# Minibinder replacements against a DUF1934 domain-containing protein

The target is a DUF1934 domain-containing protein from Oscillospiraceae.

Target sequence: MEKQVFINIEGSHSGPEDSYSSQTNTQGVLRLLENGYELSYEEPDDELKGCVTTLLIEDGGLVTMTRDGAYTTQMVMERGQRHVCHYATPFGDMLLGIFAKKVESSVTEDGGELLLHYTIDVNADLASSNELKITVSGQ

Starting binder sequence: MKYRVRVTRLRDENGNKVEEPKEIREVTLDELFKILASYIAAAMLLGREIKVEVDGKAVTYRDTPSEITIEQ

Backbone model:
Amino acid sequence: MEKQVFINIEGSHSGPEDSYSSQTNTQGVLRLLENGYELSYEEPDDELKGCVTTLLIEDGGLVTMTRDGAYTTQMVMERGQRHVCHYATPFGDMLLGIFAKKVESSVTEDGGELLLHYTIDVNADLASSNELKITVSGQ
Amino acid sequence: MKYRVRVTRLRDENGNKVEEPKEIREVTLDELFKILASYIAAAMLLGREIKVEVDGKAVTYRDTPSEITIEQ
């Protein structure tokens, strides 16, 4: 089962130099899977057209974010666990630690809410603290 | 090795567009990675890719809360 949905994304970011919050409204596809749900959407900014973000929301509370653009990036978020993400730069490869303090989903085939609180570290040095609220609703 | 880094704030705390360059700092590679990791998180939050220029003069990405200019 697959539906077009409205997506509201509210986010906040706290890093070494900046704090930032935003709200974005977009549309995407919600797909029922055997073990959870898949939410996908294309970046609405014209300069990033063709960049697709996919959130795999598993029944056991694992959330995997994959973004396909100039690079393919995968972030795994599991409450209370640190997962490693590889990211290539012109200055070398970075190994990012993703630690999720909160992974909460009420998403069903009728929509719902996904709440993520996570930190990103470089070699255990905190680089940012992030909060993401994704609200999915039917058309 | 040290890198000369300038962060330009492109959005305020409420998400309004601004342009506020900060003082150039000299940073080590480890410090640079921490800065880049912060902006990778912002790009993921907004669904934007970080665009990095391989010709070596700047790290450029679009419509993020800050712009990083790296000089060597």

All structures and outcomes described here are computed predictions, and none has been measured.

1. Lys22His/Arg48Lys is compared with the reference, the best design so far, initially the starting binder. Binder Lys22, on strand 2, grazes target Glu17 and Asp18, while loop residue Arg48 forms a salt bridge with target Asp45 and rests on target Leu48. The mutant is predicted to be harmless, without gain, so the reference stays. His22 has no stable contact, and Lys48 hydrogen-bonds to the backbone of target Arg67, suggesting that the original salt bridge is replaceable.

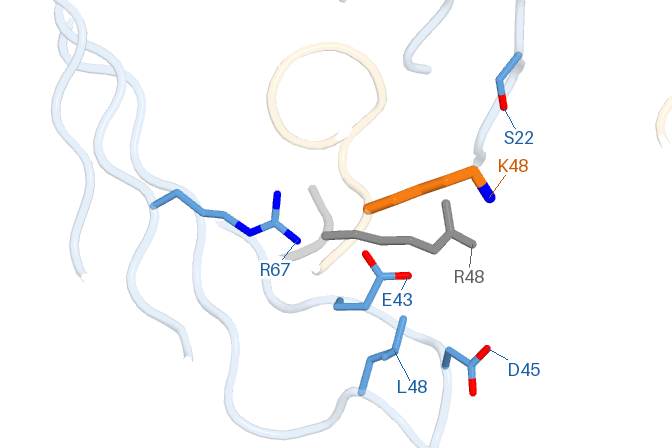
Arg48Lys near target Glu43, Asp45, Leu48 and Arg67, with the old side chain gray, the new one orange and target residues blue. Here and below, any dashes link polar atoms that lie close in one sampled model; the description keeps to bonds found in a majority of the models.

2. Leu32Ile/Arg62Lys changes a helix residue lying against target Phe91 and a strand 4 residue lying against target Leu48. It is expected neither to help nor to hurt, and is not kept. Ile32 still meets target Phe91, whereas Lys62 loses its contact, which apparently contributes little.

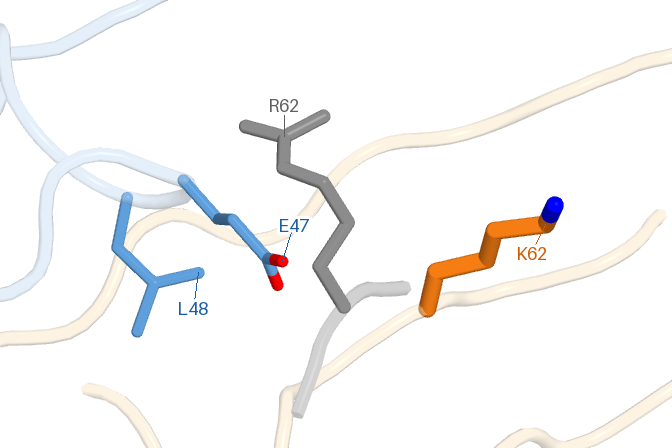
Arg62Lys beside target Glu47 and Leu48.

3. Gly47Asn/Ile50Leu alters the loop after the binder's helix, where Gly47 skims target Glu43, Leu48, Cys51 and Arg67, and Ile50 has no lasting contact. The predicted effect is neutral, leaving the reference unchanged. Asn47 meets target Tyr41 and hydrogen-bonds to target Thr53 and the Glu42 backbone, and Leu50 brushes target Tyr87. Binder Lys34 loses its contacts, which may offset these gains.

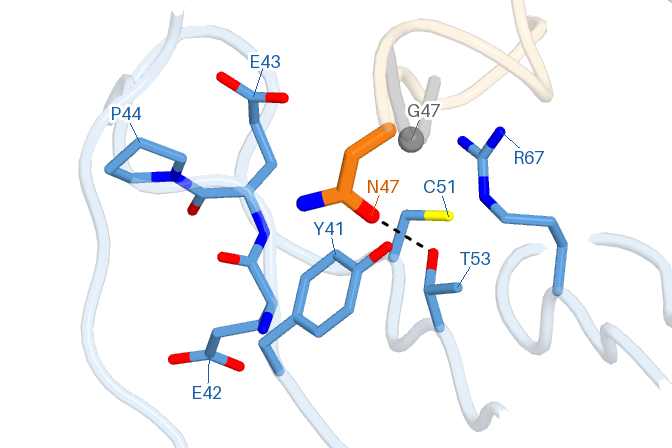
Gly47Asn among target Tyr41, Glu42, Glu43 and Thr53.

4. Arg25Lys/Arg62Lys replaces a loop arginine paired with target Glu17 and the strand 4 arginine on target Leu48. This mutant is predicted to be harmless but no better, and is set aside. The lysines preserve both interactions, so either long, positive side chain seems to serve.

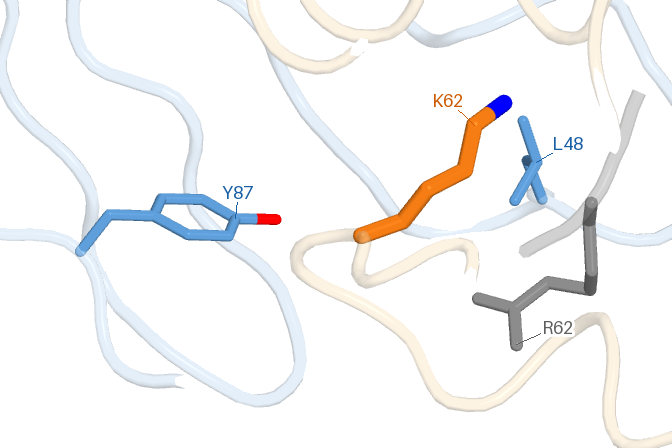
Arg62Lys near target Leu48 and Tyr87, with the old binder superimposed on the new pose.

5. In Ile40Phe/Arg62Gln, the original helix residue touches target Tyr87 and Met94, and the strand residue touches target Leu48. No real change is expected, and the reference stands. The pose shifts, with Phe40 against target Cys85, Tyr87 and Leu96 and Gln62 still on target Leu48. Other contacts come and go, suggesting an even trade in packing.

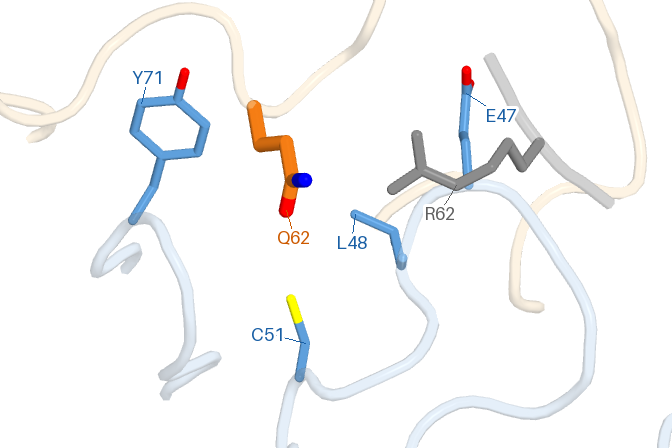
Arg62Gln near target Glu47, Leu48, Cys51 and Tyr71, with the old binder overlaid on the new pose.

6. Leu32Ile/Asp63Thr changes the helix leucine on target Phe91 and a strand 4 aspartate with no stable partner. The pair is predicted to be neutral and is not adopted. Ile32 only grazes target Phe91 here, and Thr63 remains unengaged, so close packing at binder position 32 appears dispensable.

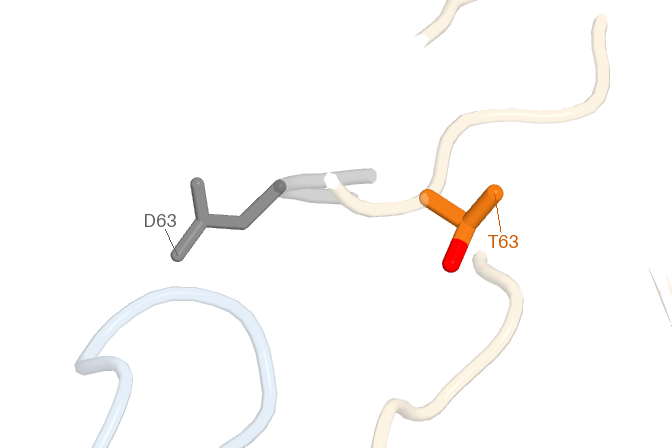
Asp63Thr with the old binder overlaid on the new pose and no target residue near enough to draw.

7. Ala42Lys/Pro65Asn replaces a helix alanine against target His13 and a loop proline against target Tyr20. It is expected to help and becomes the reference. Lys42 lies along target His13 and Tyr20 and forms a salt bridge with target Asp18, while Asn65 hydrogen-bonds to target Tyr20. Lysine plausibly suits this site because its hydrocarbon stem can cover rings while its charged tip reaches an acid, although either replacement could supply the gain.

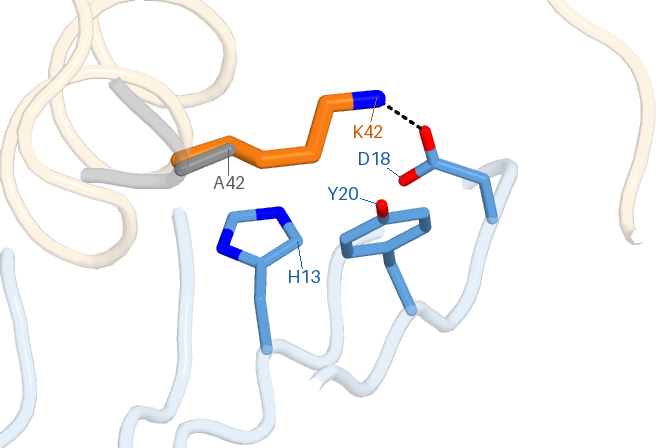
Ala42Lys with target His13, Asp18 and Tyr20.

8. Met44Phe/Thr64Ala changes a helix methionine touching target Arg67, Thr73 and Met75, and a loop threonine hydrogen-bonded to target Asp45. The mutant is predicted to be helpful, and both replacements are carried forward. Phe44 keeps the methionine's partners, adds target Met65 and hydrogen-bonds through its backbone to target Arg67. Ala64 rests on target Leu48. The ring may fill this methionine-lined patch more completely, though its effect is not isolated.

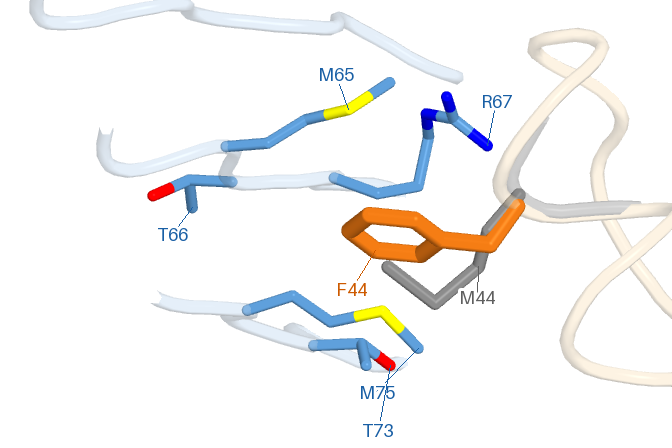
Met44Phe among target Met65, Arg67, Thr73 and Met75.

9. Leu45Val/Tyr61Leu replaces a helix leucine covering target Gly11, Ser12, His13 and Leu132, and a strand 4 tyrosine that skims target Thr89, Pro90 and Phe91. It is expected to hurt badly and is dropped. Val45 touches target Gly11, Ser12 and Asn130 but loses the histidine and leucine, and Leu61 has no stable contact. Valine is probably too short for this patch and is less suited to a helix, but removing the tyrosine may also matter.

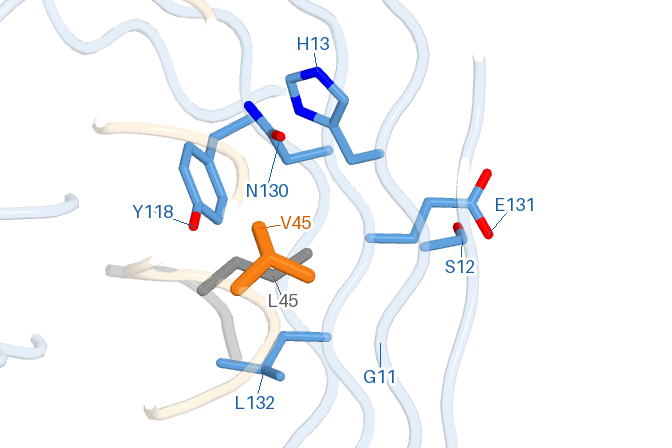
Leu45Val beside target Gly11, Ser12, His13, Asn130 and Leu132.

10. Phe33Arg/Val59Ile alters a helix phenylalanine set against target Phe91, Gly92 and Met94, and a strand 4 valine on target Pro90 and Phe91. The pair is predicted to be very harmful, so the reference is retained. Ile59 keeps the valine's contacts, but Arg33 holds only target Met94. The likelier cause is the exchange of an aromatic ring for a charged group on a nonpolar surface.

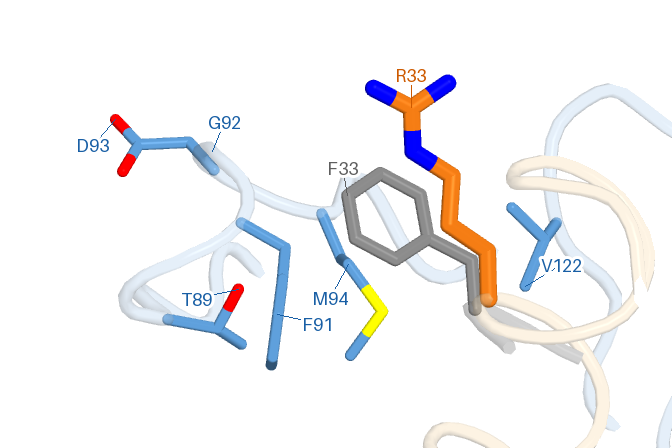
Phe33Arg near target Phe91, Gly92, Asp93 and Met94.

11. Ile35Tyr/Leu45Met changes two helix residues, the first touching target Glu17 and the second target Gly11, Ser12, His13 and Leu132. This mutant is expected to help greatly and takes over as the reference. Both new residues keep those partners, with Tyr35 adding target Pro16 and Met45 adding target Asn130. Binder Arg9 and Asp12 also gain polar contacts along target residues 18 to 20. A ring against proline and a flexible methionine across the strands may both improve the fit, but their shares cannot be separated.

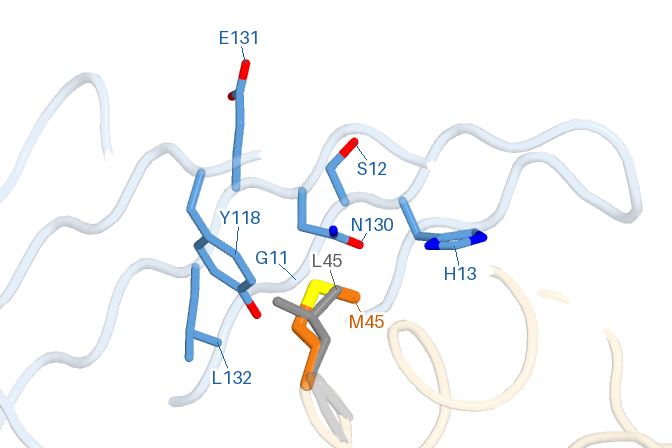
Leu45Met beside target Gly11, Ser12, His13, Asn130 and Leu132.

12. Arg9Trp/Ile50Met replaces a strand 1 arginine that pairs with target Asp18 and hydrogen-bonds to the backbone of target Ser19, along with a loop isoleucine grazing target Tyr87. Predicted to be strongly harmful, it is discarded. Trp9 merely leans on target Asp18, Met50 meets target Tyr87, and binder Arg11, Asp12 and Glu13 all lose contacts. Removing the positive charge may loosen this whole stretch from the acidic target surface.

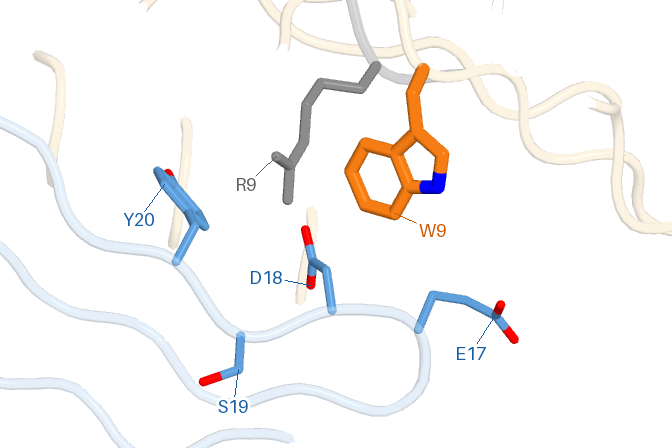
Arg9Trp with target Glu17, Asp18, Ser19 and Tyr20.

13. Ile40Val/Ala64Pro changes the helix residue on target Tyr87 and a loop alanine that now rests on target Asp45. It is expected to hurt considerably and is not kept. Val40 still meets target Tyr87, Pro64 brushes target Tyr20, and binder Arg9 and Arg11 lose their salt bridges. Proline may reshape the loop, or valine may fill its site less well; the contacts do not settle which.

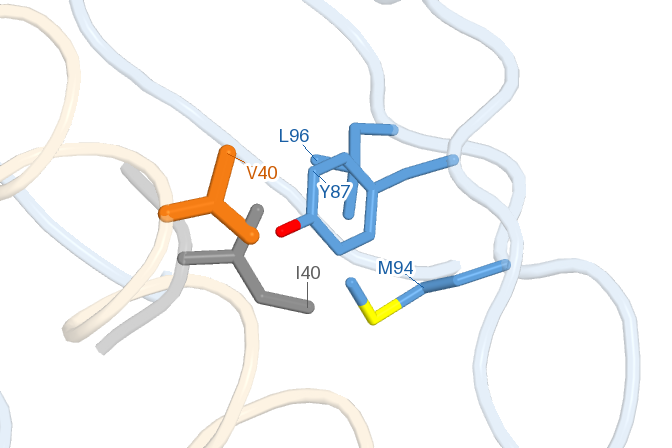
Ile40Val near target Tyr87, Met94 and Leu96.

14. Phe44Met/Arg48Asn removes the helix ring lying on target Met65, Arg67, Thr73 and Met75, and the loop arginine now paired with target Glu43. The combination is predicted to be harmful, and the reference stays. Met44 retains only target Thr73 and Met75, while Asn48 trades the salt bridge for a hydrogen bond from its backbone to target Arg67. Together with mutant 8, this suggests a preference for phenylalanine, though both comparisons include another replacement.

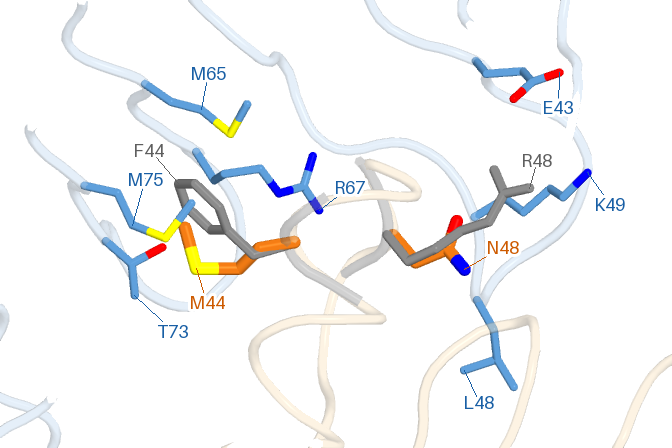
Phe44Met/Arg48Asn among target Glu43, Met65, Arg67, Thr73 and Met75.

15. Ala37Pro/Glu49Lys replaces a mid-helix alanine against target Val122 and a loop glutamate that touches target Cys51 and hydrogen-bonds through its backbone to target Glu43. The mutant is expected to hurt severely and is rejected. Its placement on the target is too uncertain to assign contacts. Proline lacks the backbone hydrogen that a helix needs and may distort it, though the charge reversal could contribute.

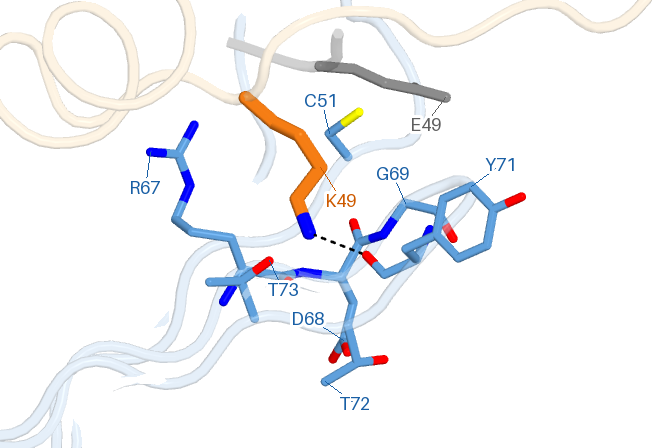
Glu49Lys near target Cys51, Arg67, Asp68 and Tyr71.

16. Glu13Ala/Asn65His alters two binder loops. Glu13 lies against target Tyr20 and Ser21 and hydrogen-bonds to the latter's backbone, and Asn65 hydrogen-bonds to target Tyr20. The replacements are predicted to be harmful together and are not adopted. Ala13 has no lasting contact and His65 only skims the tyrosine, so a looser hold around target Tyr20 is the probable cause.

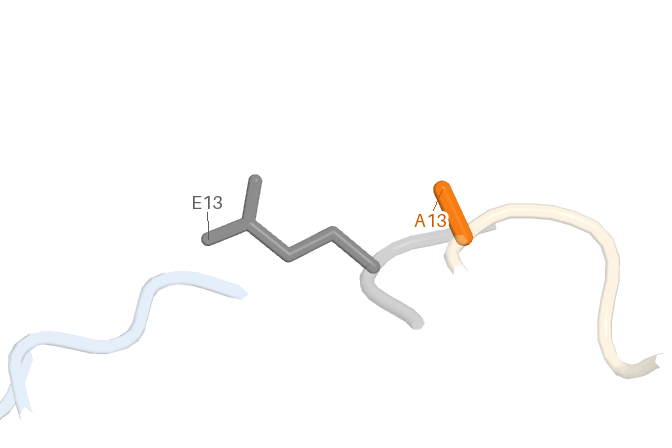
Glu13Ala with the old binder superimposed on the new pose and no target residue within drawing range.

17. Ser38Glu/Lys42Gln changes a helix serine that hydrogen-bonds to target His13 and Glu17 and touches target Pro16, plus the helix lysine on target His13, Asp18 and Tyr20. It is expected to hurt a great deal, leaving the reference in place. Glu38 just reaches target Ala127, and Gln42 keeps only target Tyr20, with a hydrogen bond. Adding a negative charge and removing a positive one probably both sit poorly beside target Glu17 and Asp18.

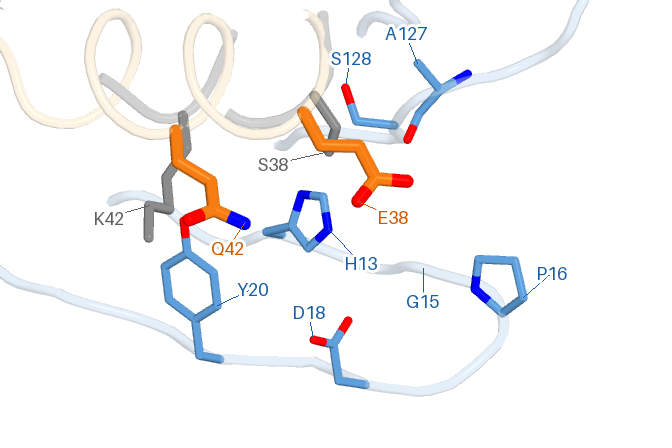
Ser38Glu/Lys42Gln with target His13, Pro16, Asp18, Tyr20 and Ala127.

18. Arg11Met/Ala37Pro replaces a loop arginine paired with target Asp45 and the helix alanine on target Val122. This mutant is predicted to be highly harmful and is dropped. No reliable arrangement of the complex emerges. Because mutant 15 shares the proline and behaves alike, helix disruption is the simplest inference, although methionine also cannot form the salt bridge.

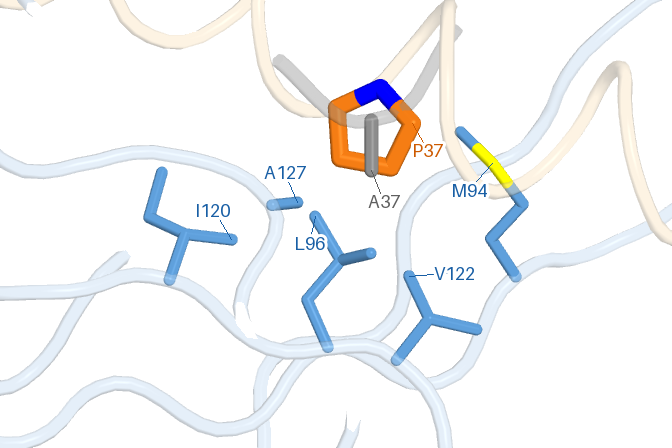
Ala37Pro among target Met94, Leu96, Ile120, Val122 and Ala127.

19. Ser38His/Phe44Val changes the helix serine beside target His13, Pro16 and Glu17, and the helix phenylalanine on target Met65, Arg67, Thr73 and Met75. The pair is expected to hurt sharply and is not kept. The binder cannot be placed with confidence, so contacts offer no explanation. Histidine may crowd the serine's site, and valine may leave the ring's site underfilled.

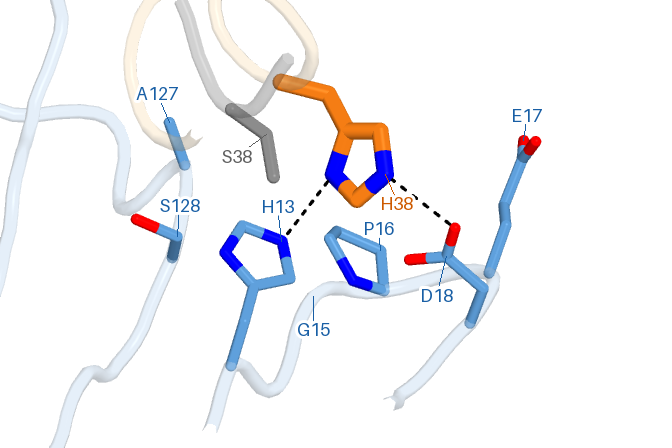
Ser38His near target His13, Pro16, Glu17 and Asp18.

The best design overall is mutant 11, which carries Ile35Tyr/Ala42Lys/Met44Phe/Leu45Met/Thr64Ala/Pro65Asn relative to the start. It is predicted to be far better than the starting binder, and its interface is modelled with confidence.

Final binder sequence: MKYRVRVTRLRDENGNKVEEPKEIREVTLDELFKYLASYIAKAFMLGREIKVEVDGKAVTYRDANSEITIEQ

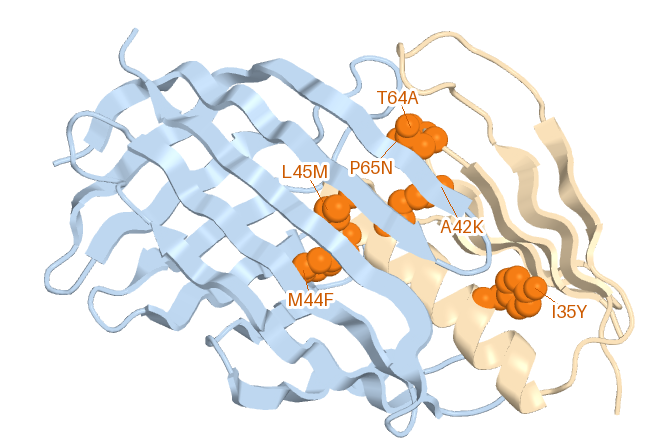
The whole final complex, with the target pale blue, the binder pale orange and side chains that differ from the start as orange spheres.

The predictions favor an unbroken binder helix that lays large nonpolar side chains across the target. These are Phe33 on target Phe91 and Met94, Phe44 on target Met65 and Met75, and Met45 spanning target Gly11 to His13, Asn130 and Leu132. Binder Tyr35 covers target Pro16, Ala37 sits against target Val122, and isoleucine or phenylalanine at position 40 serves against target Tyr87. Since the replacements come in pairs, each single-position preference is an inference.

Around this core, the predictions favor positive side chains facing the target's acids, with binder Arg9 and Lys42 at target Asp18 and binder Arg11 at target Asp45. They also favor a small hydrogen-bonding residue at binder position 38, and polar residues such as binder Glu13 and Asn65 around target Tyr20 and Ser21. Binder positions 25, 32 and 62 tolerate conservative changes. The binder changes to avoid are proline at 37 and possibly 64, valine at 40, 44 or 45, a charge in place of the ring at 33, a bulky or acidic residue at 38, and loss of the positive charges beside target Asp18.